# Shaping a minibinder against a PknH-like domain

The target is a PknH-like extracellular domain-containing protein from Microbacterium.

Target sequence: MVTASVVFGAAGCSALPGSAPKAANASAAMFTDSQVQQAFASLETMLSDPFIYNGNIASDLTPVPDFTATGVPEQCIPVAGAFTLAVAADARKDIRITGVSTGRYDGQVSVSYRTAARTFTSVEDATISQQALVDAAGDATCTTAAAAAMKQRSLTFDCQEAFCDIKASSGEGSAAQYAVVRRFAYGNLLVNVTASVYGDGSSLDQINPDDLSQMVAKIQSALDDTTH

Starting binder: EKFNPYDYEDFFFSDEFFQALMEFMERRPEYRPIVERIEAASGSLEEQKKRFFFIFGIFWLPELLFTNPDFRKMVLEVVRRR

In silico complex, binder last:
Amino acid sequence: MVTASVVFGAAGCSALPGSAPKAANASAAMFTDSQVQQAFASLETMLSDPFIYNGNIASDLTPVPDFTATGVPEQCIPVAGAFTLAVAADARKDIRITGVSTGRYDGQVSVSYRTAARTFTSVEDATISQQALVDAAGDATCTTAAAAAMKQRSLTFDCQEAFCDIKASSGEGSAAQYAVVRRFAYGNLLVNVTASVYGDGSSLDQINPDDLSQMVAKIQSALDDTTH
Amino acid sequence: EKFNPYDYEDFFFSDEFFQALMEFMERRPEYRPIVERIEAASGSLEEQKKRFFFIFGIFWLPELLFTNPDFRKMVLEVVRRR
């Protein structure tokens, strides 16, 4: 059993899903906020019409709030707060979240991309935080509570050792929205790479997983380049 | 402090939010390129909102609300005044 989406595929003596995958971390690097911002800014050259929106680093004196939602137990917060890079039981209030922008293709309606990262004080903490998402994503109580709290028509998780893919939809018609988030640990970072589409006639099929993989490879390479 | 950014998702589609958001962004140089792209639509409010949602993506607004204290303050102020 290697994915959270296969609820009943593992051997065991309980009704719980099988073993969650063990989250990998493909980097041992310790990235600073400035290195993350530099790497995210370099992504401009990957997009035909880049928009770089630096999602603003929370100030050193203003910690990121604790994520909460009615009906979401603490162990389920990594699932319900997945899009906000929320973590369960994290005492580090000075951790910053950095986000960088989107592009589009050919000037028509296209897929929007966003990369965001949460910086930890250690590689181990980032890895533990990714594992907490993997574990919660394998718990149907958590994914049900999260979909309700996030107001999603559908919300699914497919977790593997290297990453989780999170697929979400909300709204209908001209307000229809679909997203895929590829979420992974990388050194001392948790990273979300999000592809989304909006509007009438949109669907998850417009989001190409190979393009998402290329974006992930680009951001990992850009991060590696900031380290001498 | 505890916070759920999804409590405000329904508000993001209102004209009141969009007008407040444009004012918020116009005051800040880091958002100037966004403002220019939205205003280049030059059409109706509806076309400007469509351009906004393409740039921001609705799934990203809860993240911004959670992580950006100035944005969060603006949204909470507008909601309180409704």

Every structure and outcome here reflects a model's prediction of the interface rather than a laboratory measurement.

## Step 1: N4F + F59H

With N4F + F59H, the design is a poorer predicted binder. The binder's Asn4 originally rests against target Thr68 and Ala69, while its Phe59 nestles among Phe83, Ala168, Gln177, Tyr178 and Ala179. Neither new side chain holds a contact, and the binder docks differently. Histidine, smaller and more polar, may suit that largely hydrophobic patch badly, though either replacement could be responsible.

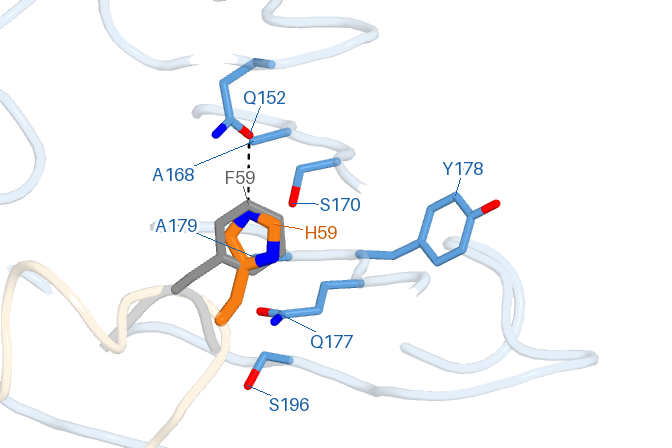
F59H near target Ala168, Gln177, Tyr178 and Ala179, with the old side chain in gray, the new one in orange and target residues in blue. Here and below, any dashes link polar atoms that lie close in one sampled model; the description keeps to bonds found in a majority of the models.

## Step 2: D10N + R37K

D10N + R37K ranks about the same, so the start remains the working design. Binder position 10 has no lasting contact either way. Lys37 preserves arginine's salt bridge to target Asp49 but gives up a hydrogen bond to the Pro50 backbone and contact with Phe51, which suggests those extras matter little.

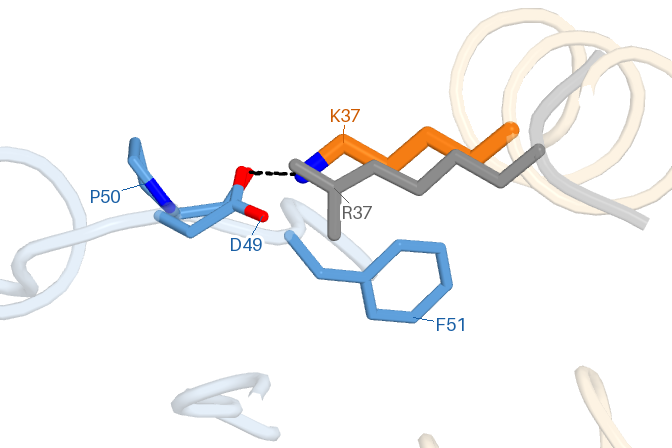
R37K beside target Asp49, Pro50 and Phe51.

## Step 3: D7W + I58S

The design ranks far worse with D7W + I58S. The binder's Asp7 only grazes target Lys151, and its Ile58 leans on Gln177. The variant cannot be placed reliably, so its contacts are unknown. Tryptophan adds bulk at the rim while serine removes packing surface, and either might be costly.

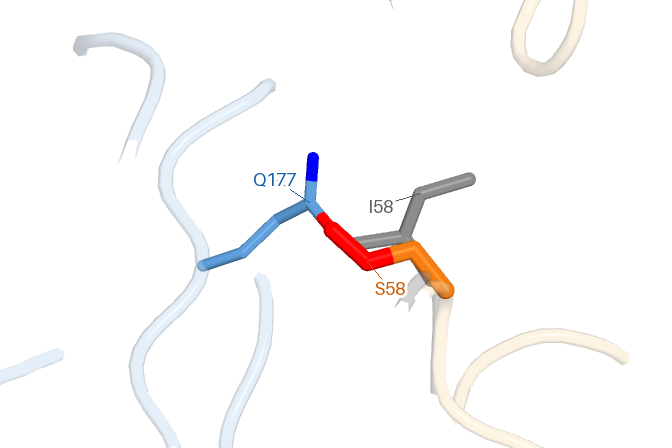
I58S next to target Gln177.

## Step 4: P33K + T67S

P33K + T67S gives a better predicted binder and becomes the working design. Binder position 33 makes no persistent contact as proline or lysine. Ser67 keeps threonine's contact with target Ile97, and its backbone gains a hydrogen bond to Asn56. Losing a methyl group may let this helix settle closer, but an indirect effect of removing the helical proline is also possible.

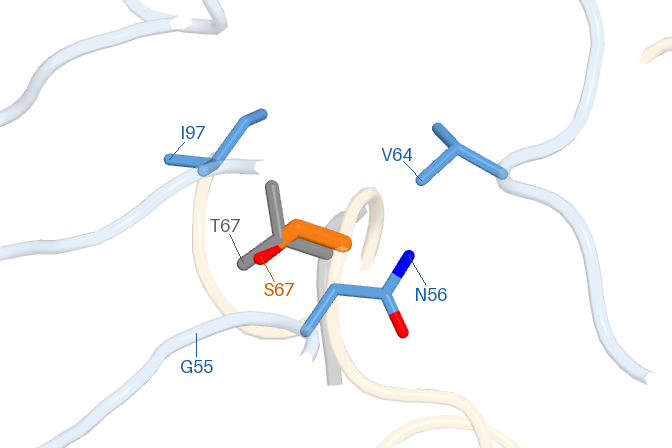
T67S with target Gly55, Asn56, Val64 and Ile97.

## Step 5: N4Q + W60Q

N4Q + W60Q produces a much poorer predicted binder, with no dependable docking arrangement. In the working design, binder Asn4 meets target Thr68 and Ala69, and Trp60 lies against Ser101 and Arg114. A broad aromatic ring is a good partner for arginine, and glutamine probably cannot stand in for it, although the longer amide at position 4 may also hurt.

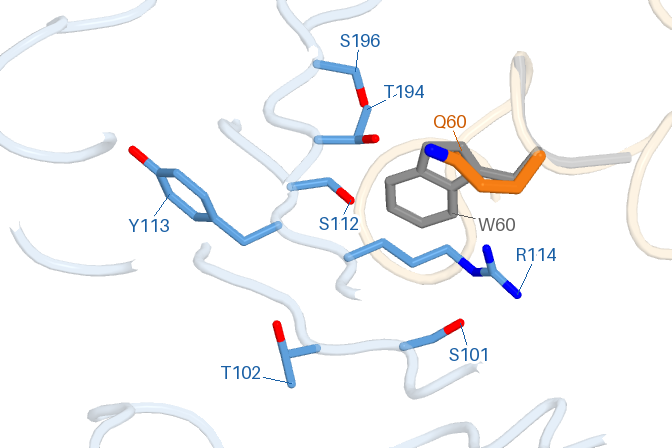
W60Q among target Ser101, Ser112 and Arg114.

## Step 6: K2I + Y6H

The ranking is far worse after K2I + Y6H. Binder Lys2 normally touches target Thr68, and Tyr6 sits against Phe67 and Met150. The variant's placement is too uncertain to read, but histidine would offer those two oily side chains less surface than tyrosine does.

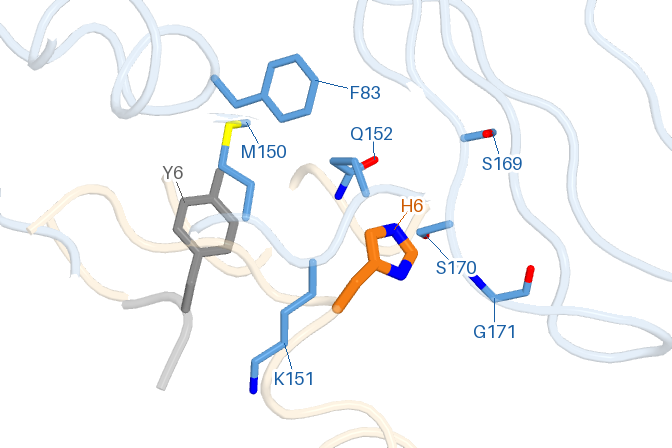
Y6H, laid onto the earlier design's pose, near target Phe83, Met150 and Lys151.

## Step 7: K2A + E9F + D10T

K2A + E9F + D10T ranks worse. In the binder, Ala2 loses target Thr68 and merely brushes Ala69. Phe9 trades glutamate's contact with Lys151 for glancing ones with Gln152, Ser170 and Gln177, and Thr10 drops a faint touch on Lys151. Binder Asn4 also leaves Thr68 and Ala69, and Phe59 leaves Ala168, suggesting that the loosening spreads beyond the replaced residues.

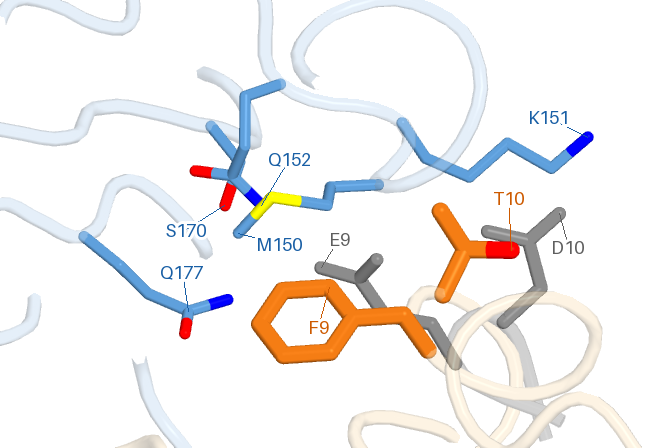
E9F and D10T near target Lys151, Gln152, Ser170 and Gln177.

## Step 8: F3M + F53I

F3M + F53I is a far poorer predicted binder. Before the change, binder Phe3 covers target Pro65 and forms backbone hydrogen bonds with Asp66 and Thr68, while Phe53 contacts Tyr198. Both replacements stay hydrophobic, yet no trustworthy complex emerges. Shape may matter at one or both sites, but the pair cannot show which.

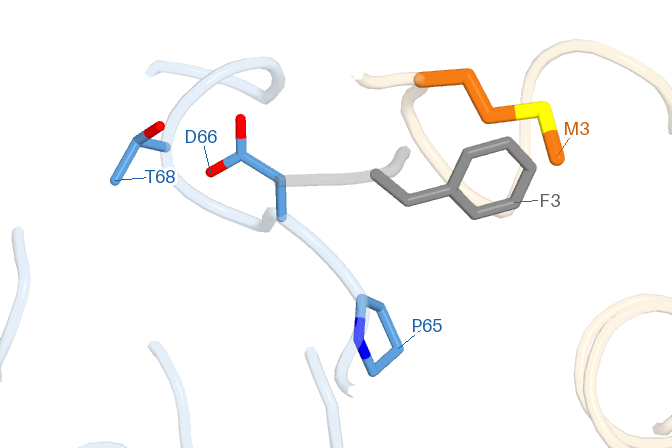
F3M alongside target Pro65, Asp66 and Thr68.

## Step 9: N4L + E30Y + R37Q

With N4L + E30Y + R37Q, the design ranks much worse, and its position on the target is unresolved. Leucine removes the binder's amide beside target Thr68 and Ala69, and neutral Gln37 cannot form the salt bridge to Asp49. Binder Glu30 has no regular contact to lose. The three effects cannot be separated.

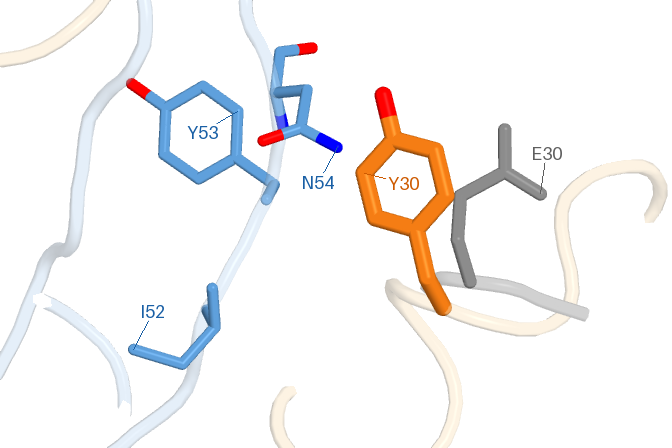
E30Y, superimposed on the earlier design's pose, near target Ile52, Tyr53 and Asn54.

## Step 10: N4Q + F66L

N4Q + F66L also ranks far worse, without a reliable pose. Binder Phe66 spans target Val64, Pro65, Phe67 and Thr84, a surface that leucine probably fills less well. However, N4Q appears in step 5 too, so disturbing the fit at target Thr68 and Ala69 could explain both results.

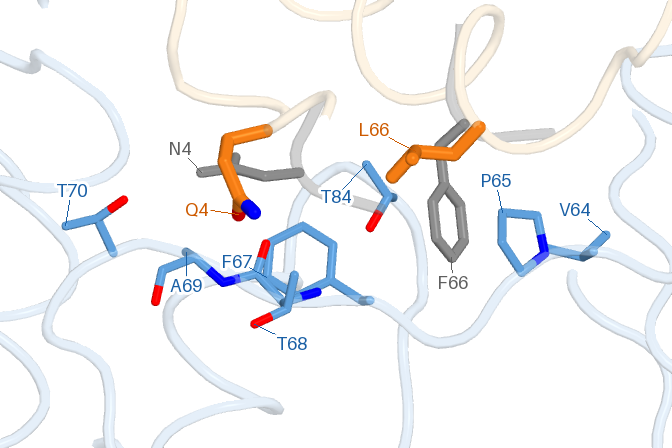
F66L and N4Q, laid onto the earlier design's pose, with target Val64, Pro65, Phe67, Thr68, Ala69 and Thr84.

## Step 11: Y6L + G57N

A much poorer predicted binder results from Y6L + G57N, and the model cannot settle on a placement. Leucine removes the binder's ring from target Phe67 and Met150. Binder Gly57 only skims Gln177, but its loop may need the backbone freedom or tight clearance that glycine allows.

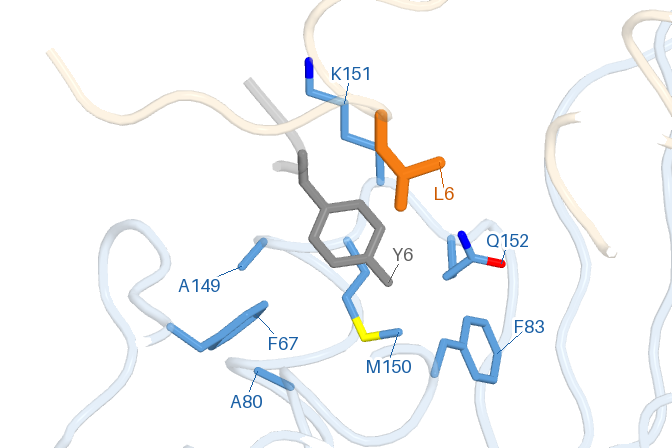
Y6L, overlaid on the earlier design's pose, near target Phe67, Phe83 and Met150.

## Step 12: F54K + I58T

F54K + I58T ranks better and is carried forward. Binder Phe54 lies against target Arg104 and Ser110, whereas Lys54 lightly touches Gln108, Val109, Ser112 and Tyr198. Thr58 retains contact with Gln177 and now hydrogen-bonds to it through the side chain instead of the backbone.

The binder also moves a little. Its Tyr31 reaches target Ile57 and its Phe56 backbone bonds to Ser112, while Phe59 loses Ser169. Polar side chains may suit this rather polar sheet surface, though the credit belongs to the pair.

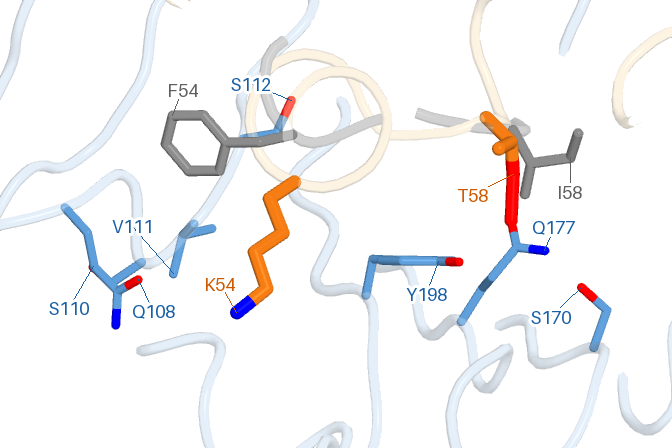
F54K and I58T with target Gln108, Ser110, Ser112, Gln177 and Tyr198.

## Step 13: E1R + K2A + F53M

The design ranks far worse with E1R + K2A + F53M. Binder Glu1 contacts target Pro65 and pairs backbones with Asp66, and Lys2 contacts Thr68. Arg1 and Ala2 keep none of this. Met53 still meets Tyr198, but the binder slides and its Phe56 loses the bond to Ser112. Release of the N-terminus is a plausible cause.

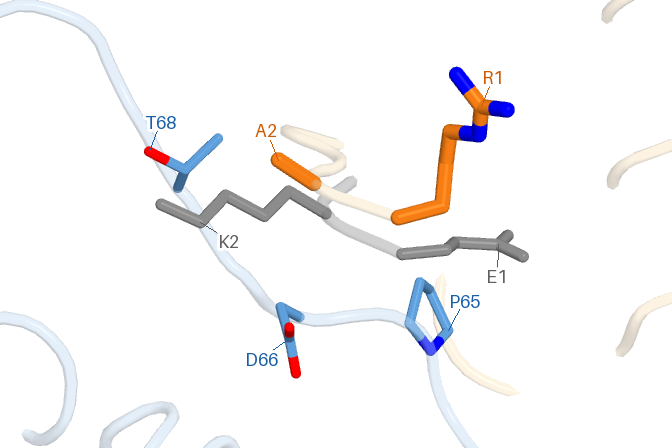
E1R and K2A beside target Pro65, Asp66 and Thr68.

## Step 14: E9M + F66Y + P69K

E9M + F66Y + P69K yields a better predicted binder, the new working design. Like glutamate, binder Met9 contacts target Lys151. Tyr66 keeps Val64, Pro65, Phe67 and Thr84, exchanges Asp66 and Ile97 for Ala86, and adds a hydrogen bond to the Pro65 backbone. Where binder Pro69 simply touches Asp60, Lys69 makes a backbone hydrogen bond, perhaps using the NH that proline lacks.

Elsewhere in the binder, Asn4 loses target Ala69 but bonds to Thr70, the Gly57 backbone bonds to Ser112, and Leu64 reaches Ala58. The added hydrogen bonds may explain the gain, though no replacement is tested alone.

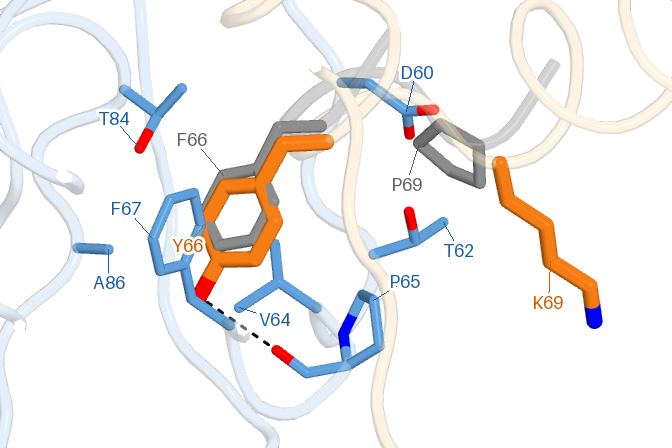
F66Y and P69K with target Asp60, Val64, Pro65, Phe67, Thr84 and Ala86.

## Step 15: F3I + D7E

F3I + D7E leaves the ranking essentially unchanged and is not kept. Binder Ile3 preserves the contact with target Pro65 and the backbone bonds to Asp66 and Thr68, so a ring seems unnecessary here. Glu7 loses only faint contacts with Thr70 and Lys151. Other changes appear to balance: binder Tyr6 gains target Ala80 and Ala149, Asn4 swaps Thr70 for Ala69, and Met9 and Leu64 lose Lys151 and Ala58, respectively.

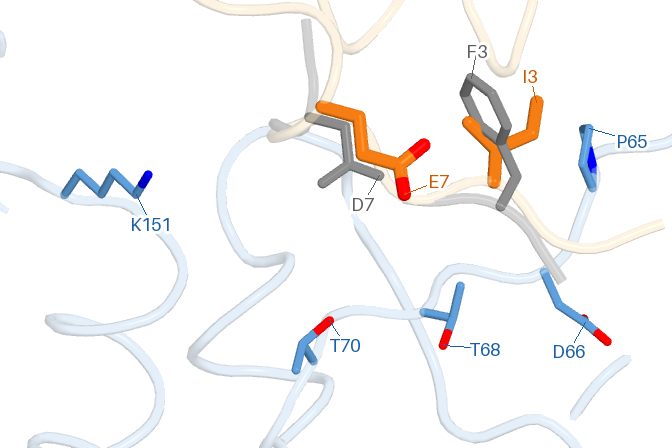
F3I and D7E near target Pro65, Asp66, Thr68, Thr70 and Lys151.

## Step 16: A40K + K54R + W60I

A40K + K54R + W60I makes a poorer predicted binder. Binder position 40 stays out of the interface. Arg54 abandons lysine's hydrogen bond to the target's Tyr198 backbone, bonding to Gln108 and touching Val109 instead. Ile60 retains Arg114 but loses tryptophan's contact with Ile57.

The binder's Thr58 gains a backbone bond to target Gln177, but Gly57 loses Ser112, Phe59 loses Tyr178 and Leu64 loses Ala58. The central segment seems less well seated.

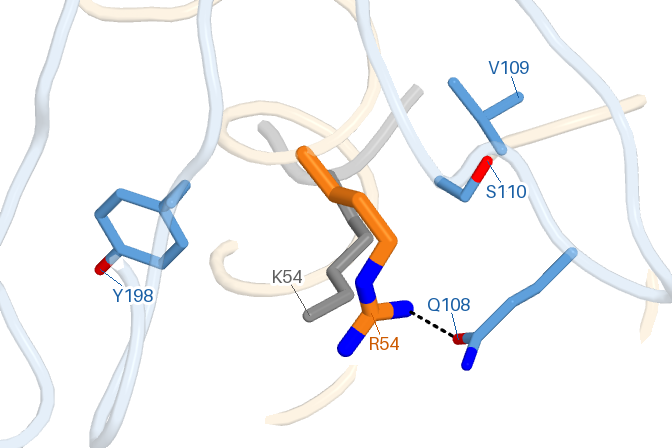
K54R with target Gln108, Val109, Ser110 and Tyr198.

## Step 17: Y6M + F56Y + L64Q

Y6M + F56Y + L64Q ranks far worse and leaves the docking uncertain. Binder Tyr6 normally meets target Phe67 and Met150, with a backbone bond to Lys151. Phe56 lies against Asn54, Ile57 and Ser101, with a backbone bond to Ser112, and Leu64 contacts Ile57 and Ala58. Losing the ring at position 6 could be responsible, as could bringing polar groups up to the target's Ile57.

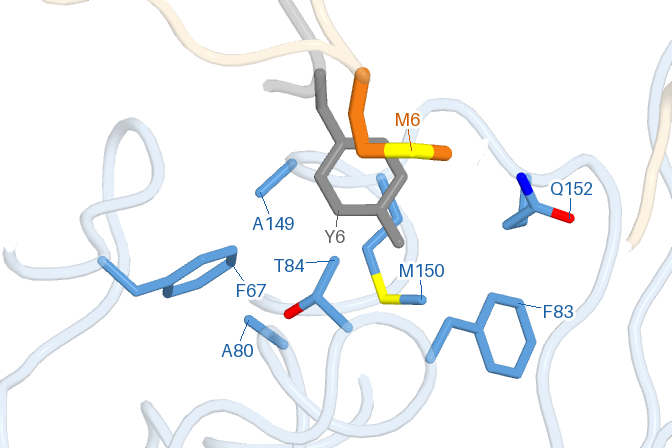
Y6M, laid onto the earlier design's pose, near target Phe67, Phe83 and Met150.

## The final design

The best design comes from step 14 and carries E9M + P33K + F54K + I58T + F66Y + T67S + P69K. It ranks far better than the start, with a confidently predicted interface.

Final binder: EKFNPYDYMDFFFSDEFFQALMEFMERRPEYRKIVERIEAASGSLEEQKKRFFKIFGTFWLPELLYSNKDFRKMVLEVVRRR

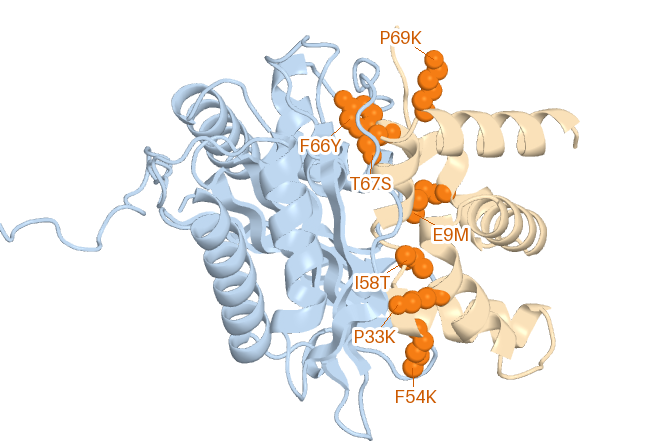
The final complex, with the target in pale blue, the binder in pale orange and side chains that differ from the start as orange spheres.

## What this target wants

The predictions favor a binder N-terminus that pairs backbones with target Asp66 and Thr68, with phenylalanine or isoleucine at position 3 over Pro65. They also favor keeping Asn4 by target Thr68 and Thr70, and Tyr6 against Phe67 and Met150. Every variant altering binder position 2, 4 or 6 ranks worse, though always alongside other replacements.

In the centre, the modelled interface relies on binder aromatics: Phe59 in the patch around target Phe83 and Ala179, Trp60 against Arg114 and Ile57, Phe53 at Tyr198, and Tyr66 across Val64, Pro65 and Phe67. Binder Phe56 and Leu64 add hydrophobic cover for target Ile57, and Glu63 forms a salt bridge with Arg114.

Around these, the better-ranked designs offer hydrogen bonds: binder Lys54 to the target's Tyr198 backbone, Thr58 to Gln177, the backbone of residues 55 to 57 to Ser112, and the Lys69 backbone to Asp60. The predictions argue against shrinking the central rings, making hydrophobic contacts polar or loosening the N-terminus.